Researcher: The target is an ASCH domain-containing protein from Staphylococcaceae.

Target sequence: MALTVEQYWRKFIEAFPKYKGVQFEAWSFGVDEDELANLVKQGEKTATTSGYETYKVEGEPLPEAGDVSVVLNEKGHPQCVIETTRVYQTPFNKVTEHHAFLEGEGDKSLTYWREAHIAFFKPYYESLEIDFNETSMMVCEEFKVLYV

Starting minibinder: MNKLQLQRLPDIFRKIGIYIAMLESEELKAKALEKFFAYRKEHGNNFEDVEAIREFVAQVSDVLDQGEGLSPADQALVAKIRKLLDQMLEVAN

Predicted complex (target, then binder):
């Protein structure tokens, strides 16, 4: 039986009391939710990328190091707790092989990373009526798993 | 990839838009995006009007019902969009 986010968080802070009272957000990845959550749980995925312009259009705050999150699967069930350790911005065409490796997707190559992210960002940006191109600013986050 | 909290109407709406824009059928995509953009143009990011939400869901559903000869990928996307439309109604109520 799947735990609620609240039940899952309670188990986490019982195991790690220093996080009592810490604010967190619960969310799923924008696509391939189950697969990407599994990669995080397995330690294969320790980074993620979002579009800088989408924060303004969607009215969401930019991420910051120290942010604590509960990653959800497609059905909304908690999968793990992560802490953001680094946030930086870079144009799409300057995302590095190292970042692609940390994203852990496919063969972990930059080529695979670029193909996967173009396939995600193009339709997403189209739905926002903004242009996606090689110089679109990315928000790159690195994170560590606190609890599974 | 961007973060979604699918128990909130703005996030459900966002996901619907993403999946519509992923459709391979250009005709189906254009018709569904027209309804999606019309909602945003009239209401912005406001989801307080339950009747506007019901109308949006009905309009997109009607467009999706018109799709014929869809690829397996588009069939899967349509199924996901229908689940999100149902979820949008559930959260709005």
């Amino acid at each position: 039986m799947a735990l609620t986010v609240e039940q899952y968080w309670r188990k986490f802070i019982e195991a790690f009391p220093k996080y009592k009272g810490v604010q967190f957000e619960a969310w799923s990845f924008g696509v391939d939710e189950d697969e990407l959550a599994n990669l995080v749980k397995q330690g294969e995925k320790t980074a993620t990328t979002s579009g800088y312009e989408t924060y303004k259009v969607e009215g969401e705050p930019l991420p910051e190091a120290g942010d604590v999150s509960v990653v959800l699967n497609e059905k909304g069930h908690p999968q793990c707790v992560i802490e953001t350790t680094r946030v930086y911005q870079t144009p799409f065409n300057k995302v590095t092989e190292h970042h692609a490796f940390l994203e852990g997707e496919g063969d972990k190559s930059l080529t695979y990373w670029r193909e996967a992210h173009i396939a995600f960002f193009k339709p997403y940006y189209e739905s926002l009526e903004i242009d996606f191109n090689e110089t679109s600013m990315m928000v790159c986050e690195e994170f560590k798993v606190l609890y599974v | 990839m961007n973060k979604l909290q699918l128990q909130r109407l703005p996030d459900i709406f966002r996901k619907i838009g993403i999946y519509i824009a992923m459709l391979e059928s250009e005709e189906l995509k254009a018709k569904a995006l027209e309804k999606f953009f019309a909602y945003r143009k009239e209401h912005g990011n406001n989801f307080e009007d339950v009747e506007a939400i019901r109308e949006f869901v009905a309009q997109v559903s009607d467009v999706l019902d018109q799709g014929e000869g869809l690829s397996p990928a588009d069939q899967a996307l349509v199924a996901k969009i229908r689940k999100l439309l149902d979820q949008m109604l559930e959260v709005a109520n």

All structures and outcomes here are computed predictions, with no binding measured.

The first design carries F37->L/R40->Y, both in binder helix 2. What happens?

Modeller: It is predicted to bind far more weakly than the start, which remains the incumbent. Leucine keeps the phenylalanine's contact with target E129 but loses S127. Tyrosine rests against target L128, giving up the arginine's hydrogen bond to the S127 backbone. These modest changes don't explain so large a loss, and neither mutation can be blamed alone.

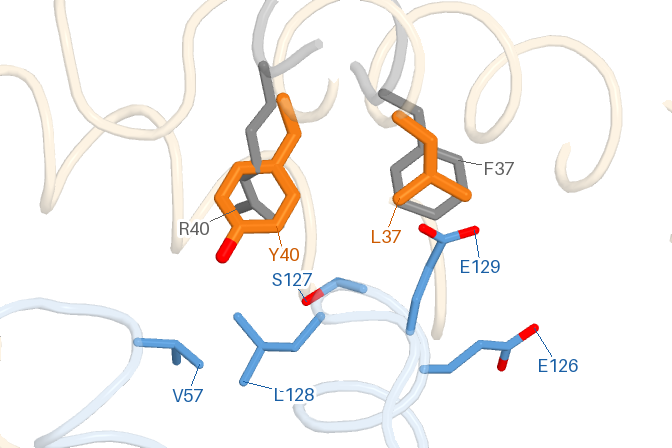
F37->L/R40->Y near target S127, L128 and E129, with old side chains gray, new ones orange and target residues blue. Throughout, dashed lines are the polar contacts of just the one model drawn; the text goes by what most predictions agree on, which may be fewer bonds.

Researcher: What about L4->F in helix 1, together with F37->R?

Modeller: The pair is predicted to boost binding and becomes the incumbent. Binder F4 keeps the leucine's contacts with target S28 and G30, adding a hydrogen bond from its backbone to S28. Binder R37 forms a salt bridge with target E129 and a hydrogen bond to the E126 backbone. A positive charge plausibly suits this acidic patch, though either mutation could supply the gain.

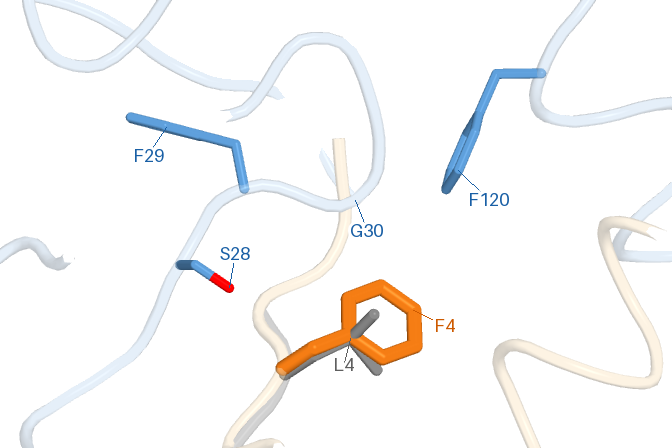
L4->F beside target S28, F29 and G30.

Researcher: And F4->I/K29->E on that background?

Modeller: That is predicted to diminish binding, so it is dropped. Isoleucine keeps the hydrogen bonds to target S28 but loses G30. In helix 2, binder K29 pairs with target E126, and glutamate turns that salt bridge into neighbouring negative charges. Repulsion is a reasonable, if unisolated, explanation.

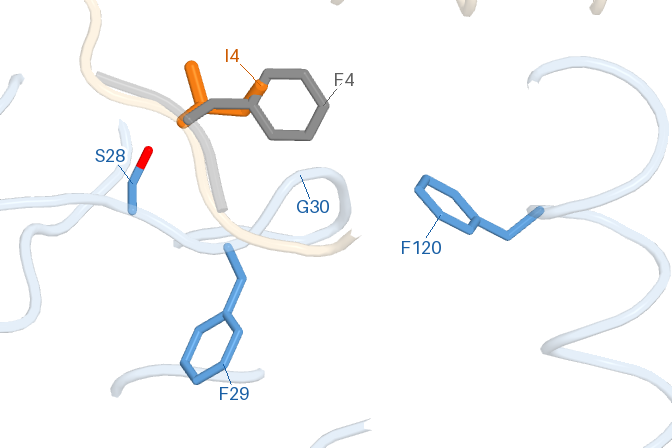
F4->I with target S28, G30 and F120.

Researcher: How does F4->D/F36->I fare?

Modeller: It is predicted to be neutral, and the incumbent stays. The binder shifts: its D4 leaves target S28 and G30 and only grazes V5, while I36 in helix 2 loses most of the contact with target S127. Binder R14 and K15 gain hydrogen bonds to target Y124 and S28, respectively, which may compensate.

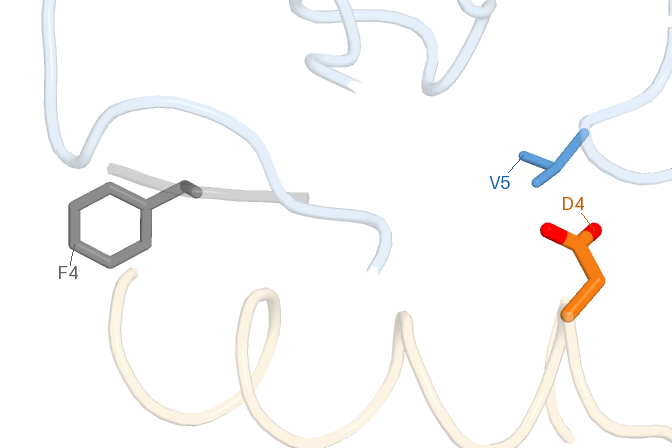
F4->D near target V5, with the old binder superimposed on the new pose.

Researcher: What does P10->R/E24->K do?

Modeller: This design is predicted to bind more tightly, and both mutations carry forward. In helix 1, binder P10 has no lasting target contact, whereas arginine forms salt bridges with target E25 and E60. Replacing proline may also steady the helix. Binder loop position 24 makes no stable contact either way, so R10 is the likelier contributor, but both mutations add positive charge against an acidic surface.

The pose also shifts. Binder M1 lets go of target V31, T48 and T49, while binder N2, K3 and F4 now meet target E6, F24 and V5.

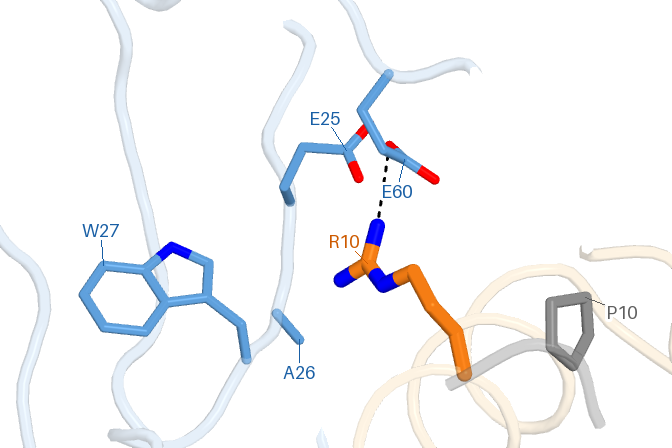
P10->R with target E25, W27 and E60.

Researcher: How about R8->L/K29->T?

Modeller: Predicted binding is about the same, so neither is kept. In helix 1, leucine still touches target G76 but lacks the arginine's hydrogen bond to the E74 backbone. Threonine gives up the salt bridge to target E126. That bridge seems dispensable here, and removing a charge may cost less than reversing it.

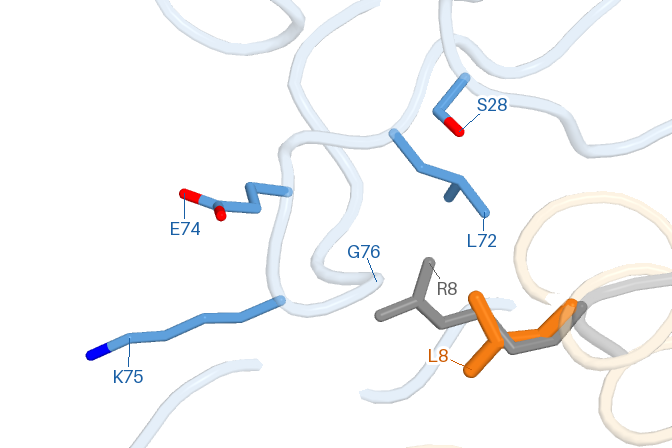
R8->L near target E74, K75 and G76.

Researcher: What comes of F4->L/F36->H?

Modeller: The calculation has no clear preference, leaving the incumbent in place. Binder F4 now lies against target V5, E6, F24 and A26, and leucine reaches all but A26. Histidine only brushes target S127, where binder F36 makes firmer contact. Neither phenylalanine appears essential.

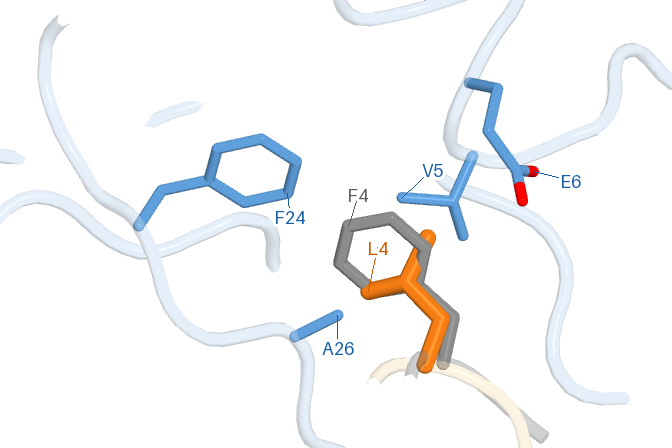
F4->L among target V5, E6, F24 and A26.

Researcher: And D11->Q/R37->H?

Modeller: That is predicted to be neutral and isn't adopted. In helix 1, glutamine preserves the aspartate's contacts with target W27 and the S28 backbone, adding a hydrogen bond to the A26 backbone. Histidine stays against target E129 without the salt bridge, and its hydrogen bond moves from the backbone of E126 to that of S127. Gains and losses may cancel.

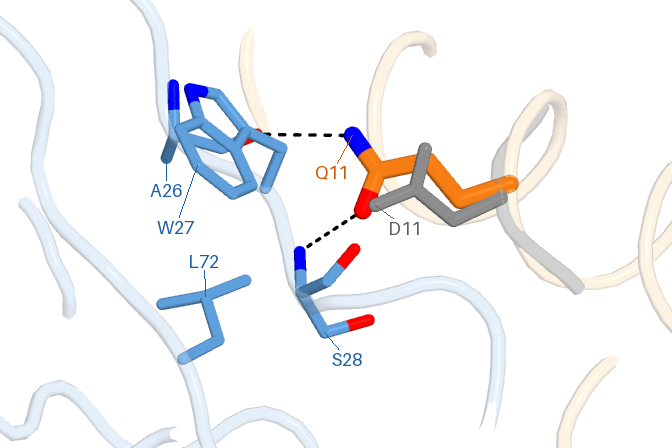
D11->Q beside target A26, W27 and S28.

Researcher: What if the mutations are F4->L/Q7->E, both in helix 1?

Modeller: There is no predicted gain or loss, and the incumbent holds. Leucine again loses target A26. Like the glutamine, binder E7 touches target E25 and hydrogen-bonds to the A26 backbone. It brings a like charge close to E25, but the preserved contacts may make that tolerable.

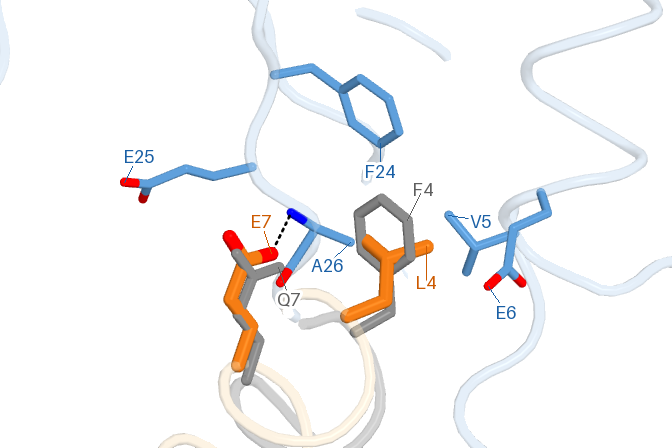
F4->L/Q7->E with target V5, F24, E25 and A26.

Researcher: What about N2->D/K3->V, at the binder's N-terminus?

Modeller: Binding is predicted to be essentially unchanged, so the pair is set aside. Aspartate replaces a hydrogen bond to target E6 with a nearby like charge, and valine loses the lysine's hydrogen bond to the target F24 backbone. Both look unfavorable, which suggests that this tip contributes little.

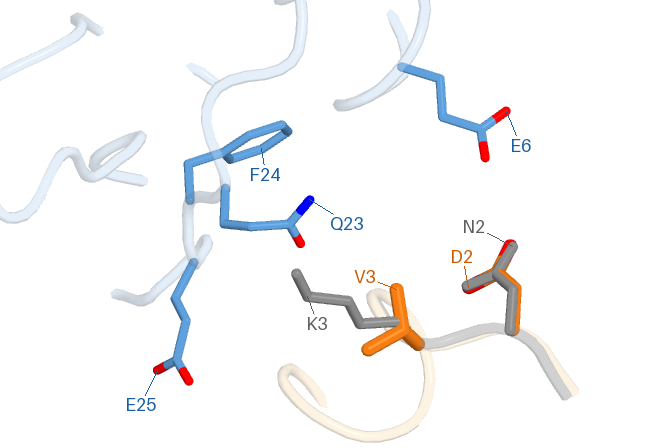
N2->D/K3->V near target E6, F24 and E25.

Researcher: And M1->L/S25->N?

Modeller: It is predicted to be neutral and isn't retained. Both positions lie in binder loops without a persistent target contact before or after, so there is probably little at the interface to alter.

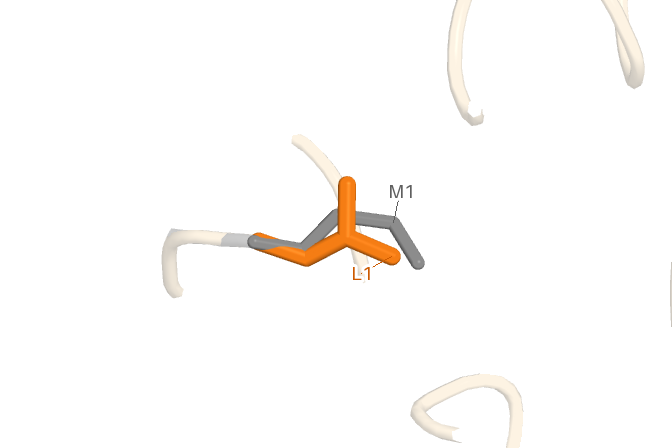
M1->L, with no target residue near enough to show.

Researcher: How does R14->K/M22->K in helix 1 compare?

Modeller: The calculation puts it level with the incumbent, which stays. Binder K14 remains against target Y124 but loses the arginine's hydrogen bond to it and the salt bridge to E58. Binder K22 touches target P123 as methionine does. Meanwhile, binder R40 picks up a salt bridge to target E58, perhaps covering the loss.

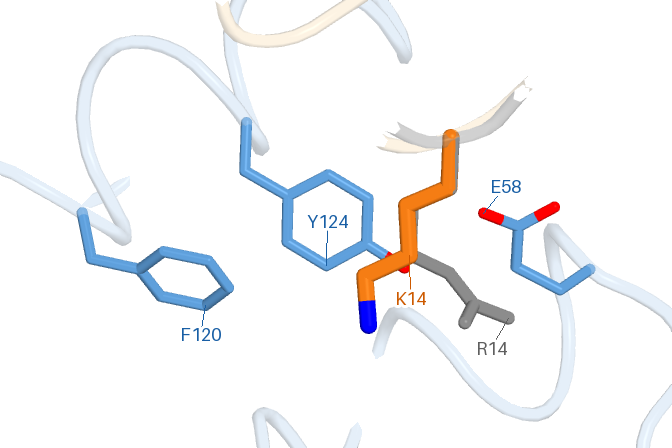
R14->K with target E58, F120 and Y124.

Researcher: What happens with D11->S/F36->H?

Modeller: Predicted binding hardly moves, and neither is carried forward. Serine gives up the aspartate's contact with target W27 and its hydrogen bond to the S28 backbone, only skimming S28. Histidine loses target S127. Binder K3 and R8 gain interactions with target E25 and K75, respectively, possibly offsetting this.

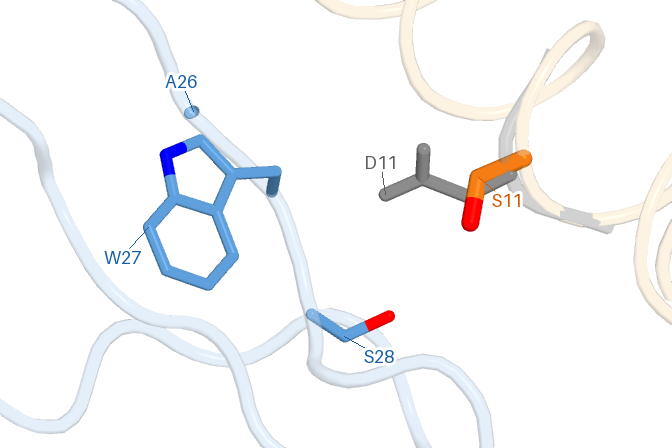
D11->S near target A26, W27 and S28.

Researcher: And K15->S/A21->K, both in helix 1?

Modeller: That brings a large predicted loss and is discarded. Binder K15 hydrogen-bonds to target S28 and the F29 backbone, lies against G30 and E33, and forms a salt bridge with E33. Serine manages only a hydrogen bond to the G30 backbone. Binder K21 keeps the alanine's contacts with target P123 and E126, adding S127 and a salt bridge to E126, but binder K29 and L33 lose their holds on target E126 and S127. Losing the lysine's reach at 15 is a plausible cause, as is crowding at 21.

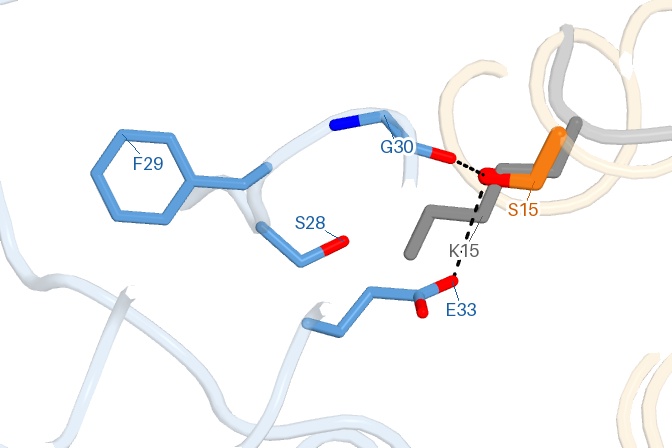
K15->S with target S28, F29, G30 and E33.

Researcher: What does R37->Y/V63->D give?

Modeller: A neutral prediction, with no change of incumbent. Tyrosine keeps the hydrogen bond to the target E126 backbone and lies against S127 and E129, so packing may stand in for the lost salt bridge. Binder position 63, in helix 3, has no regular target contact with either side chain.

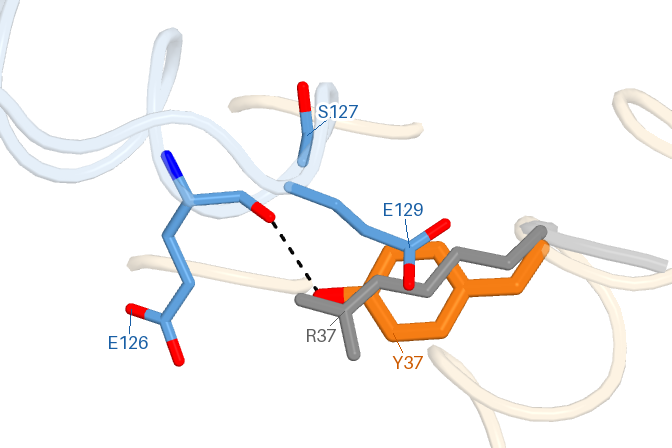
R37->Y beside target E126, S127 and E129.

Researcher: How about R14->Y/A21->Y?

Modeller: It is strongly disfavored by the calculation and dropped. The binder adopts a different pose, in which Y14 has none of the arginine's contacts with target E58 and Y124. Binder Y21 meets target A119, K122 and P123 and hydrogen-bonds to E126. Both designs that enlarge A21 fare badly, suggesting limited room there, but each also removes a well-connected positive residue, so the cause is unresolved.

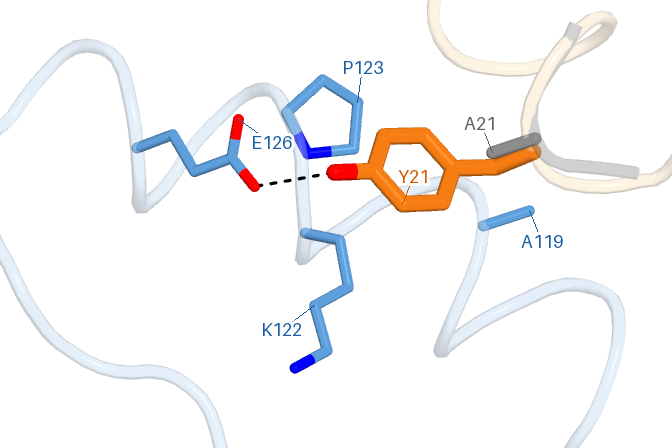
A21->Y near target A119, K122, P123 and E126, with the old binder overlaid on the new pose.

Researcher: And R40->A/Q87->M?

Modeller: It is predicted to bind about as tightly, so the incumbent remains. Alanine loses the arginine's contact with target L128 and its hydrogen bond to the V57 backbone. In helix 4, methionine trades the glutamine's hydrogen bond to target E74 for glancing contact with E74 and K75. These interactions appear peripheral.

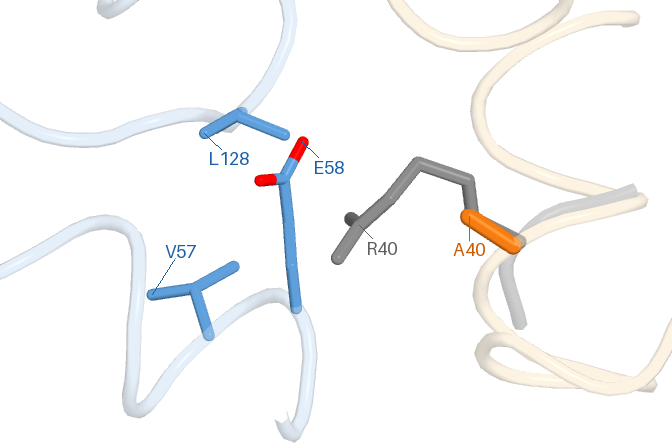
R40->A with target V57, E58 and L128.

Researcher: What about R37->K/N45->T?

Modeller: The pair is predicted to be neutral and isn't kept. Lysine touches target E129 but lacks the arginine's salt bridge and its hydrogen bond to the E126 backbone. Binder T45, in a loop, stays against target E58 without the asparagine's hydrogen bond to that backbone. Those polar links seem optional.

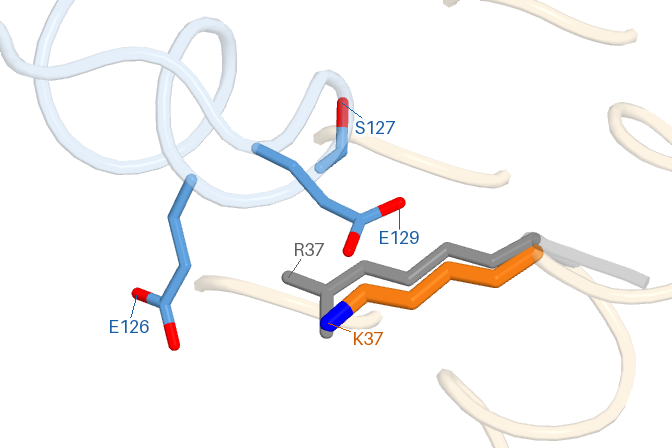
R37->K near target E126, S127 and E129.

Researcher: Which design is best overall?

Modeller: The one carrying L4->F/P10->R/E24->K/F37->R. It is predicted to bind far more tightly than the start, and its interface is modelled with confidence.

Final sequence: MNKFQLQRLRDIFRKIGIYIAMLKSEELKAKALEKFRAYRKEHGNNFEDVEAIREFVAQVSDVLDQGEGLSPADQALVAKIRKLLDQMLEVAN

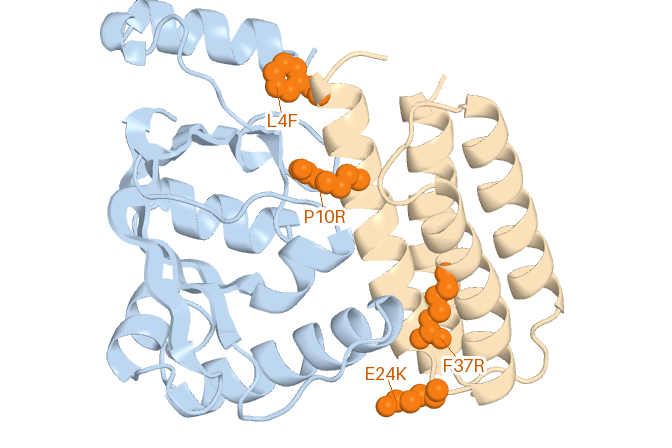
The whole final complex, with the target pale blue, the binder pale orange and side chains that differ from the start as orange spheres.

Researcher: So what does this target want from a binder?

Modeller: The predictions favor long, positive side chains along helix 1, facing the target's glutamates: binder R10 to target E25 and E60, binder R14 to target E58 and Y124, and binder K15 to target E33 and the S28 to G30 loop. Lysine is tolerated at binder position 14. Further along, binder I18 provides hydrophobic packing against target F120, P123 and Y124, though no mutation tests it, and the small binder A21 sits against target P123 and E126.

The edges look more forgiving. Binder position 4 accepts phenylalanine or leucine against target V5 and F24, while position 37 accepts arginine, lysine, histidine or tyrosine beside target E129.

Because the mutations come in pairs, the warnings for single binder positions are inferences. The predictions argue against shortening K15, enlarging A21, putting tyrosine at 14, combining L37 with Y40, and placing a negative charge at 29 next to target E126.